# A Walk Along a Minibinder Interface on an ABC Transporter Related Protein

The target is an ABC transporter related protein from Bacillota.

Target sequence: MPAAIAIRGLTKYYGRARGVEDLDLEVEEGEIFGFIGPNGAGKTTTIRTLLGLVRPTSGSVQVFGRPVPPGGGPRLAEVGYLPSEVAYYPDMTGQELLAYAAGFYPRVDRRWVARLVERLQLDPSRPVRTYSLGNRKKLGIVQALLHQPRLLILDEPSSGLDPLIRAELFEILREVNAAGTTIFFSTHVLEEVDRLCHRVAMIRDGRLLQVAPVDDLPGRHMKIVTLRLAGGAPLPGDLLVRWGDPRPEPVPGKPGTYRLLVRAPVQELVAALAPLALEDLTIAEPGLEDVFLTMYRVGDGAPDSGSGTQGGGDDAAGPGDGPQGSGPGTPGGGAGGRGGPAGTASGGRVIRTGRPDGGAGR

Starting minibinder: MLEKLKNLLKEFFEKNEEKLEDPEFRREFAREFLKLKEEFKKKLEKSENPEELREELFEIMSDFYIAVVAFQMIPPSR

Predicted structure:
């Protein structure tokens, strides 16, 4: 049985700018597959190649067992696609745009479309120019699903959505997957992968680092412990022996505050902390950058602080890969050519949401 | 009109995929595609068998689907 997606040795350069290198990946039909990495990791280049918008430098891609020609061909009528950034004709109403999109397919179930619009709380009667970023994303989600695709490719689909709508989106995705739809879900948020995906590929700097079941991700066995000691006291040496690799980071501007990456049962952690004169304590799930740092400790000394922003970039829809040489020296959009490749690290992002797990939306 | 769209896609995919990022190329493609769609809309309104014509249209349009999705993100020029 052919894979829904098969990628073999995929390499893409834009001149000398790297998109992806030697990517091998398979997605089975019926999976929810996560493709996680920082902005600029090669996610958009990979998606565009799967859609026939970009020609590989070398290697090949297949969708449902067939090569993807330039322009995608008829096989891609079975594919739904949501780019990370969506822009529409501003004077069309949402309803007019959905009717326009429906015109590309021989059959569209109007009741299905109406249900999507209702569940996502989209008002399709308004001109798109009046939509917030979140409402533009909702419209894009409906556009991607309206023909009930066999494969759904989503680039950062939850960015810009409020928490209630995000939960509803994940429920819709679980429902269409349960009905047989394969989902390729691109994100830079580790918690979304944990909630929704069966397997995940981790990509950075154009290279595949790991493919694993979600339950086997390295970050699931670790905690980020941030603590502050009374009087600005230094971290005790016995904690450094236990949990000093990677080296604990002092928090800038907060004397006596340290950030540790801990792999231990909570009871063992509490016992080790109990004799300390703590002023504050936070125990959180690791972020994507924390997980990547543990993977890079295999003797490769090139840590990258690359994720300064999340979700906001025009990573996929308009320009090429936002941070990969498609922009003239300005990887992000936002403020006057900012969003640079030298952006600050994710900086203390705590993956703590009101979402309990992938089952929260049913 | 269909031939012009095919030539635009051929130019894009065979010669210079960087045209996906070229705003003038995107506007030209969008302009030509909208002309084609309007022509077929008029044919559908006058057709004695609109369902059969609609299926023929969709078969033709599927070759352009991804280009249209990629280009719908650019507003038309004034």
């Amino acid at each position: 049985m052919p894979a829904a997606i098969a990628i073999r040795g995929l390499t893409k350069y834009y001149g000398r700018a790297r998109g992806v290198e030697d990517l091998d990946l398979e997605v089975e039909e019926g999976e929810i597959f996560g493709f996680i990495g920082p902005n600029g990791a090669g996610k958009t280049t990979t998606i565009r190649t799967l859609l026939g918008l970009v020609r590989p430098t070398s290697g090949s891609v297949q969708v449902f067992g067939r090569p993807v020609p330039p322009g995608g061909g008829p096989r891609l009528a079975e594919v739904g696609y949501l780019p990370s950034e969506v822009a529409y004709y501003p004077d069309m109403t949402g309803q007019e745009l959905l009717a326009y999109a429906a015109g590309f397919y021989p059959r569209v179930d109007r009741r299905w479309v109406a249900r999507l619009v209702e569940r996502l709380q989209l008002d399709p009667s308004r001109p798109v120019r009046t939509y917030s970023l979140g409402n533009r994303k909702k419209l894009g989600i409906v556009q991607a699903l309206l023909h009930q695709p066999r494969l759904l490719i989503l680039d950062e689909p939850s960015s810009g959505l409020d928490p209630l709508i995000r939960a509803e989106l994940f429920e819709i995705l679980r429902e269409v997957n349960a009905a047989g739809t394969t989902i390729f879900f691109s994100t830079h948020v580790l918690e979304e992968v944990d909630r929704l995906c069966h397997r995940v590929a981790m990509i950075r700097d154009g290279r595949l680092l790991q493919v694993a079941p979600v339950d086997d991700l390295p970050g699931r066995h670790m905690k980020i412990v941030t603590l502050r000691l009374a009087g600005g006291a230094p971290l005790p040496g016995d904690l450094l022996v236990r949990w000093g690799d990677p080296r604990p980071e002092p928090v800038p501007g907060k004397p006596g505050t340290y950030r540790l990456l801990v792999r231990a049962p909570v009871q063992e952690l509490v016992a080790a902390l109990a004799p300390l004169a703590l002023e504050d304590l936070t125990i959180a799930e690791p972020g994507l950058e924390d997980v990547f740092l543990t993977m890079y400790r295999v003797g490769d000394g090139a840590p990258d602080s690359g994720s300064g922003t999340q979700g906001g970039g025009d990573d996929a829809a308009g320009p090429g890969d936002g941070p990969q040489g498609s922009g003239p020296g300005t990887p992000g959009g936002g403020a006057g050519g900012r969003g640079g490749p030298a952006g600050t690290a994710s900086g203390g992002r705590v993956i703590r949401t009101g979402r309990p797990d992938g089952g929260a939306g049913r | 009109m269909l031939e012009k769209l095919k030539n635009l896609l051929k130019e894009f995919f065979e010669k210079n995929e960087e045209k996906l990022e070229d705003p003038e190329f995107r506007r030209e493609f969008a302009r030509e595609f909208l002309k084609l769609k309007e022509e077929f809309k008029k044919k559908l309104e006058k057709s004695e068998n609109p369902e059969e014509l609609r299926e023929e249209l969709f078969e033709i349009m599927s070759d352009f689907y991804i280009a249209v999705v990629a280009f719908q993100m650019i507003p038309p020029s004034r």

Every structure and every binding outcome described here was computed, and none has been measured in a laboratory.

## Helix 3 and the turn after helix 1, near L53

The first mutant carried L20M/A70P, one replacement on the binder's helix 1 and one on its helix 3. Together they were predicted to be harmful, so the starting design remained the best design so far. In that design A70 rested against the target's L53, while L20 only grazed the same residue. The mutant's complex could not be modelled with confidence, so its new contacts cannot be read. Proline tends to disrupt helices, which may explain part of the loss, but the pair was never split.

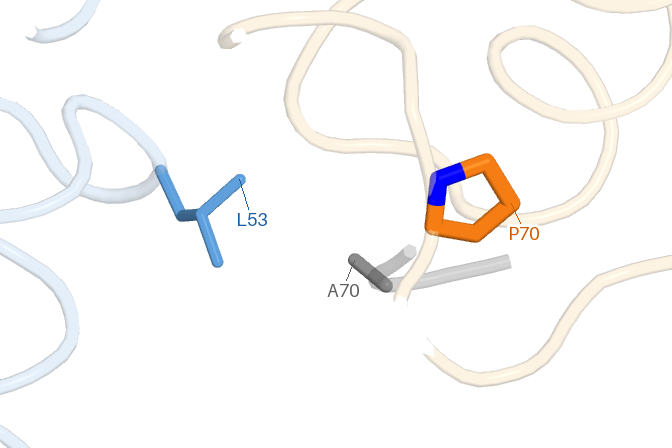
The A70P replacement beside the target's L53, with the old side chain in gray, the new one in orange and the target in blue. Throughout, dashed lines are the polar contacts of just the one model drawn; the text counts only contacts that most of the models share.

The next mutant changed position 70 alone, as A70F. This replacement, too, was predicted to be harmful, and the starting design was kept. Alanine is one of the smallest side chains, and it had fitted against the target's L53. Phenylalanine is just as nonpolar but far bulkier, so a likely reason is lack of room. The model gave no trustworthy placement for the mutant, so that remains an inference.

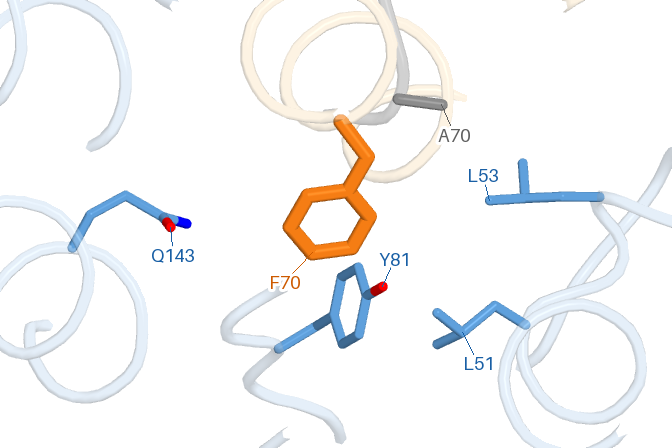
The A70F replacement with the target's L51, L53, Y81 and Q143.

L20F/E21L came next, at the end of helix 1 and in the loop that follows it. The double mutant was predicted to be harmful, and neither change was carried forward. Before the change, the binder's E21 formed a salt bridge with the target's R48, pairing a negative charge with a positive one. Leucine has no charge to offer R48, which may have contributed to the loss. L20F could also have played a part, and the uncertain model of the complex does not separate the two.

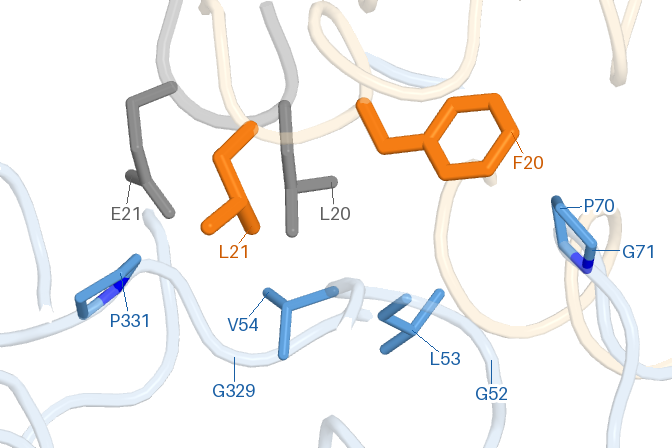
The E21L and L20F replacements near the target's G52, L53, V54, P70 and G71.

## The F104 patch, met by helices 2 and 3

In R54I/Y65D, both replacements sat on the binder's helix 3. The outcome was predicted to be harmful, leaving the starting design in place. Y65 had lain against the target's F104 and Y105, two aromatic residues, while R54 made only a marginal contact with P106. Aspartate is small and negatively charged, a poor substitute for an aromatic ring in such company. That is a plausible reason, though R54I changed at the same time and the mutant's pose was not reliable.

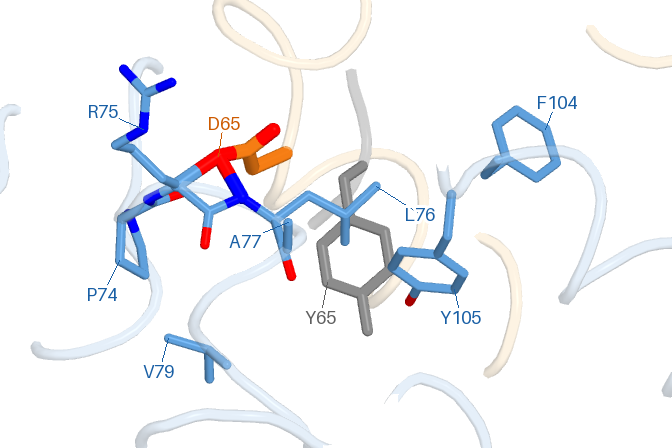
The Y65D replacement with the target's P74, L76, A77, F104 and Y105 among the residues shown.

M61I replaced a methionine on helix 3, one turn before Y65. On its own, this replacement was predicted to be harmful, and the best design so far did not change. M61 had touched the target's F104. Isoleucine is also nonpolar and not very different in size, so the known contacts do not explain the loss. No dependable pose was available to show what happened to the contact.

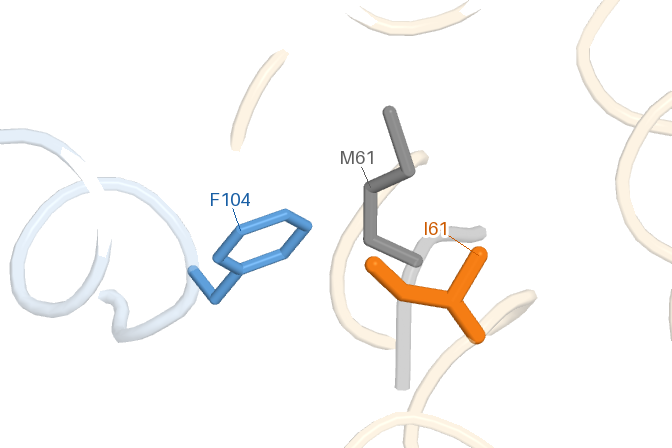
The M61I replacement facing the target's F104.

F33K moved to the binder's helix 2, on another side of the same target residue. The mutant was predicted to be harmful and was set aside. F33 had placed its ring against the target's F104, one aromatic side chain meeting another. Lysine carries a positive charge and has no ring, so it probably suited that greasy neighbor less well. The complex was again modelled too uncertainly to trace the lysine's contacts.

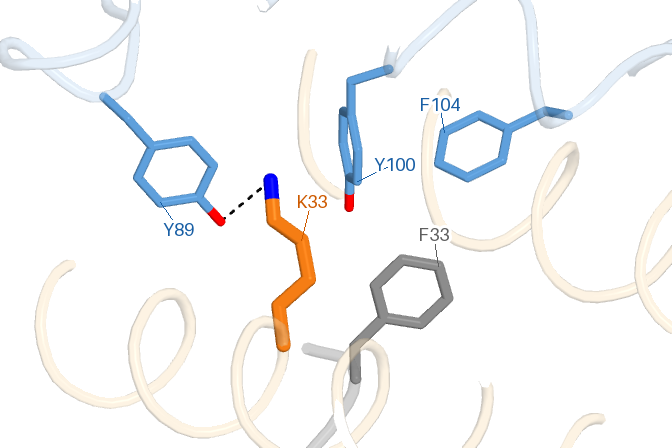
The F33K replacement with the target's Y89, Y100 and F104.

Y65S returned to position 65, this time without any companion. It was predicted to be harmful, so the tyrosine stayed. Here the outcome belongs to a single replacement: serine is uncharged, but it is small and has no ring to cover the target's F104 and Y105. The loss of aromatic surface is therefore a reasonable inference, and one that also fits the earlier aspartate. As before, the mutant's own pose was not settled.

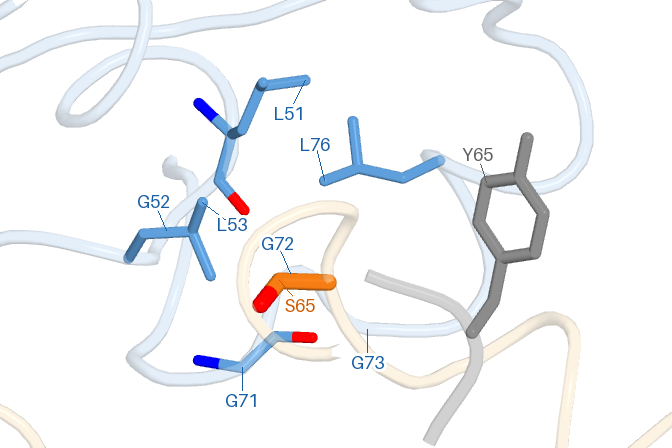
The Y65S replacement, laid onto the earlier design's pose, with the target's L51, L53, G72, G73 and L76 among the residues shown.

L34V shortened a nonpolar side chain on helix 2. This replacement was predicted to be harmless, about level with the best design so far, and was not carried forward. L34 had made only a slight contact with the target's Y100, and V34 made no steady one. The modelled binding pose also shifted. With so little contact to lose at the start, a small change in side-chain size may simply have mattered little.

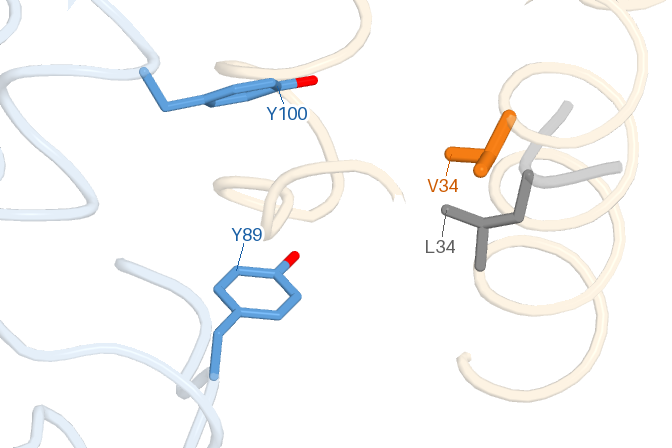
The L34V replacement near the target's Y89 and Y100.

M61L/I66F combined two helix 3 replacements. The pair was predicted to be harmful, and the starting design was retained once more. M61 had met the target's F104, while I66 had sat against L51 and L76. Phenylalanine is larger than isoleucine and may have been too big for the space beside those leucines. This mutant cannot show whether I66F, M61L or both caused the loss, and its contacts were not confidently modelled.

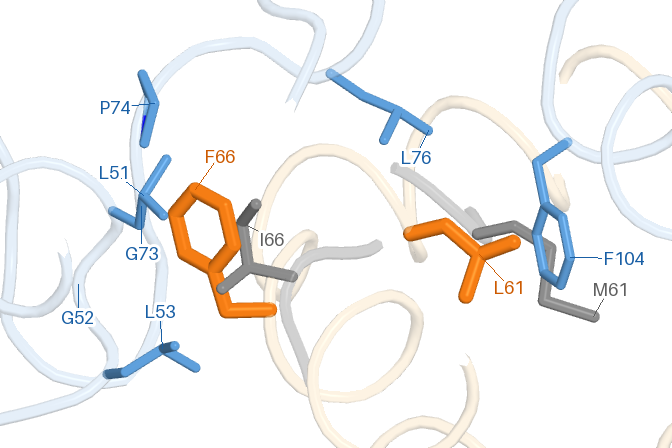
The I66F and M61L replacements with the target's L51, L53, L76 and F104 among the residues shown.

## The C-terminal loop and the end of helix 3

E21D/I74F paired a replacement in the loop after helix 1 with one in the binder's C-terminal loop. The mutant was predicted to be helpful, and it became the best design so far. D21 kept the negative charge and the salt bridge with the target's R48. At position 74, isoleucine had only brushed Y89, whereas F74 lay against P90, L97 and Y100. The pose shifted as well, bringing the binder's Q72 against V86 and its P75 against Y100. The larger, aromatic side chain at 74 may account for the gain, but the two replacements were not tested apart.

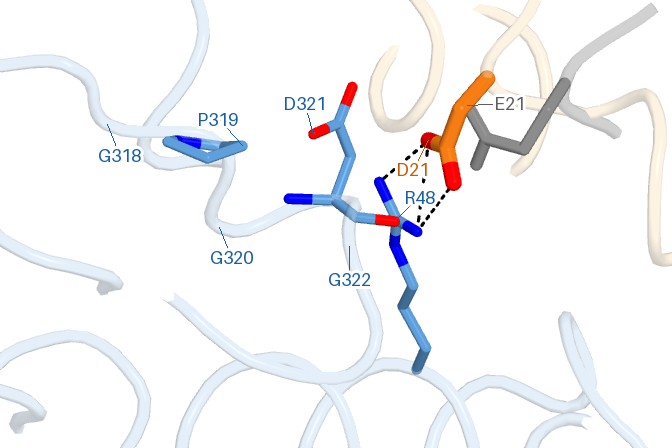
The E21D replacement with the target's R48 and nearby residues G318 to G322.

F71S, made in this new background, changed a residue near the end of helix 3. It was predicted to be harmful, so F71 was kept. The phenylalanine had rested against the target's R48 and L53; the serine held no steady contact with the target. The pose moved, and the binder's L20 picked up a contact with L53, but that did not make up for the loss. Serine is smaller and more polar, so it probably covered L53 poorly.

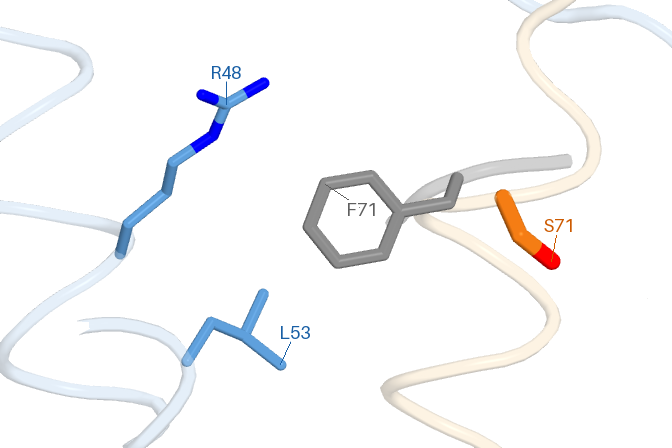
The F71S replacement with the target's R48 and L53.

## Helix 3 between A77 and F104

M61L/S62A altered two neighboring residues on helix 3. Together they were predicted to be helpful, and both were carried forward. L61 still touched the target's F104, as M61 had. S62 had used its side chain to hydrogen-bond to the backbone of A77; A62 gave up that bond but stayed in contact with A77. Elsewhere, the binder's F64 gained a contact with F104 while F33 lost its own. D21 lost its salt bridge with R48, and the binder's R26, another positive charge, no longer sat close to R48. With so many changes at once, the contacts do not say which one mattered most.

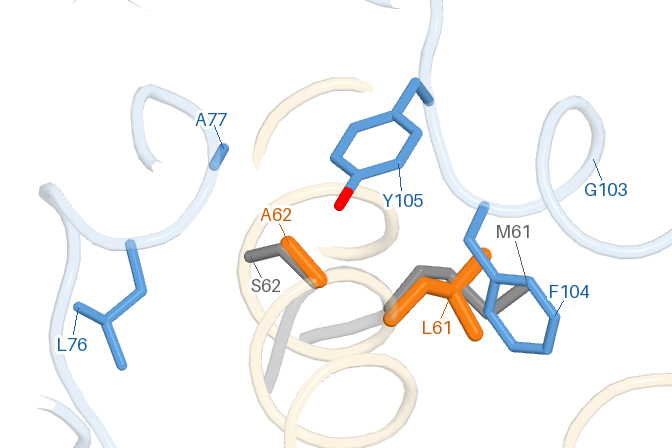
The S62A and M61L replacements with the target's L76, A77, G103, F104 and Y105.

## The chain end and helix 2

P76V fell in the C-terminal loop, two residues after F74. It was predicted to be harmless, with no clear difference from the best design so far, and proline 76 stayed. Neither the proline nor the valine held a steady contact with the target. A replacement that touches nothing might well be expected to change little.

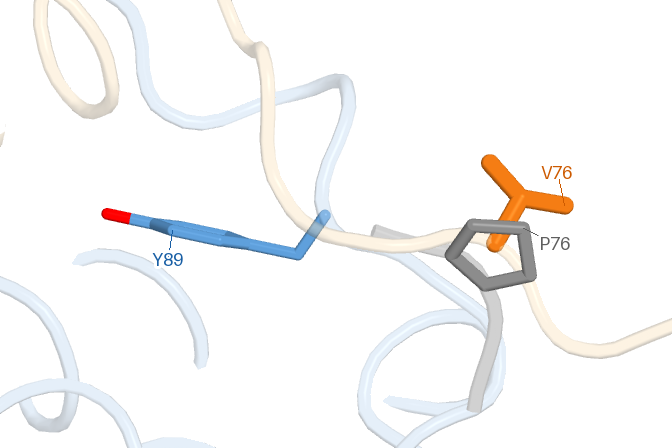
The P76V replacement, with the target's Y89 as the nearest residue shown.

L44I replaced one nonpolar residue with another on helix 2. It was predicted to be very helpful, a large gain, and it became the best design so far. Yet neither L44 nor I44 had a steady contact with the target. Elsewhere, the binder's F13 lost its contact with G71, and E17 lost the hydrogen bond from its side chain to the backbone of R55. Because this was a single replacement, the predicted gain belongs to it, but the contacts do not explain it.

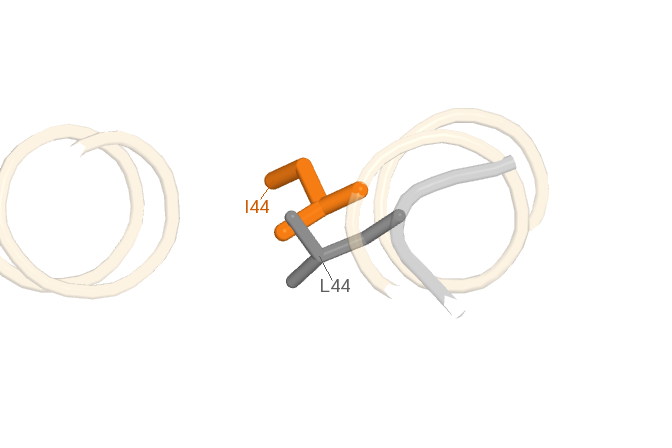
The L44I replacement, where no target residue is close enough to be drawn.

## The complete interface

The L44I mutant was the best design overall. It differs from the starting design by E21D, L44I, M61L, S62A and I74F, and its binding was predicted to be far better.

Final minibinder: MLEKLKNLLKEFFEKNEEKLDDPEFRREFAREFLKLKEEFKKKIEKSENPEELREELFEILADFYIAVVAFQMFPPSR

Its interface was modelled with confidence. On helix 3, the binder's F58, L61, F64 and Y65 gathered around the target's F104, and Y65 also hydrogen-bonded to Q143. I66 met L51, L53 and L76, while F71 covered L53. D63 used its side chain to hydrogen-bond to the backbone of G73. On helix 1, E17 formed a salt bridge with K12, and E14's backbone hydrogen-bonded to R55. In the C-terminal loop, F74 and P75 both reached Y100.

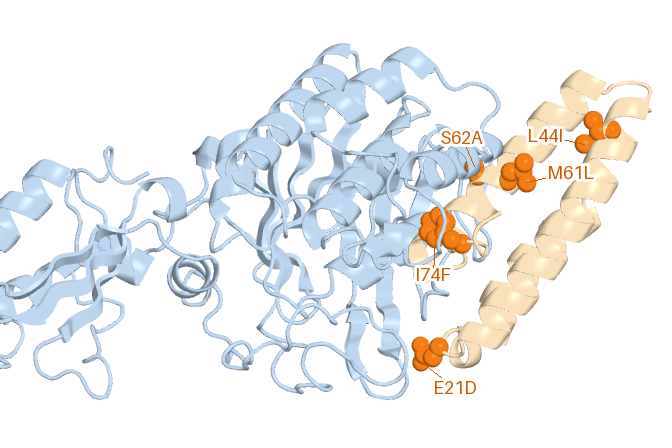
The whole final complex, with the target in pale blue, the binder in pale orange and the side chains that differ from the start as orange spheres.

## What this target wants from a binder

The predictions favor a broad nonpolar helix 3 with aromatic side chains at key points. Position 65 should stay tyrosine, since it faces F104 and Y105 and the lone change to serine was harmful. Position 71 should stay phenylalanine to cover L53. Position 61 also faces F104, where leucine was accepted alongside S62A but isoleucine was not, so being nonpolar is not enough.

Size matters too. Position 70 favors small alanine over phenylalanine, and proline also fared badly there, though in a pair. Isoleucine is the safer choice at 66, because phenylalanine appeared only in a harmful pair. At 74, phenylalanine looks promising beside L97 and Y100, with the caution that it arrived together with E21D.

Charge has a narrower role. An acid at 17 can pair with K12. An acid at 21 can pair with R48, but the best design no longer showed that contact, so it does not seem essential. Lysine at 33, facing F104, is best avoided.

Finally, contacts are not the whole story. Positions 34 and 76 tolerated valine, while isoleucine at 44 brought a large predicted gain without touching the target. Residues away from the interface deserve testing too, even when the reason for their effect is unknown.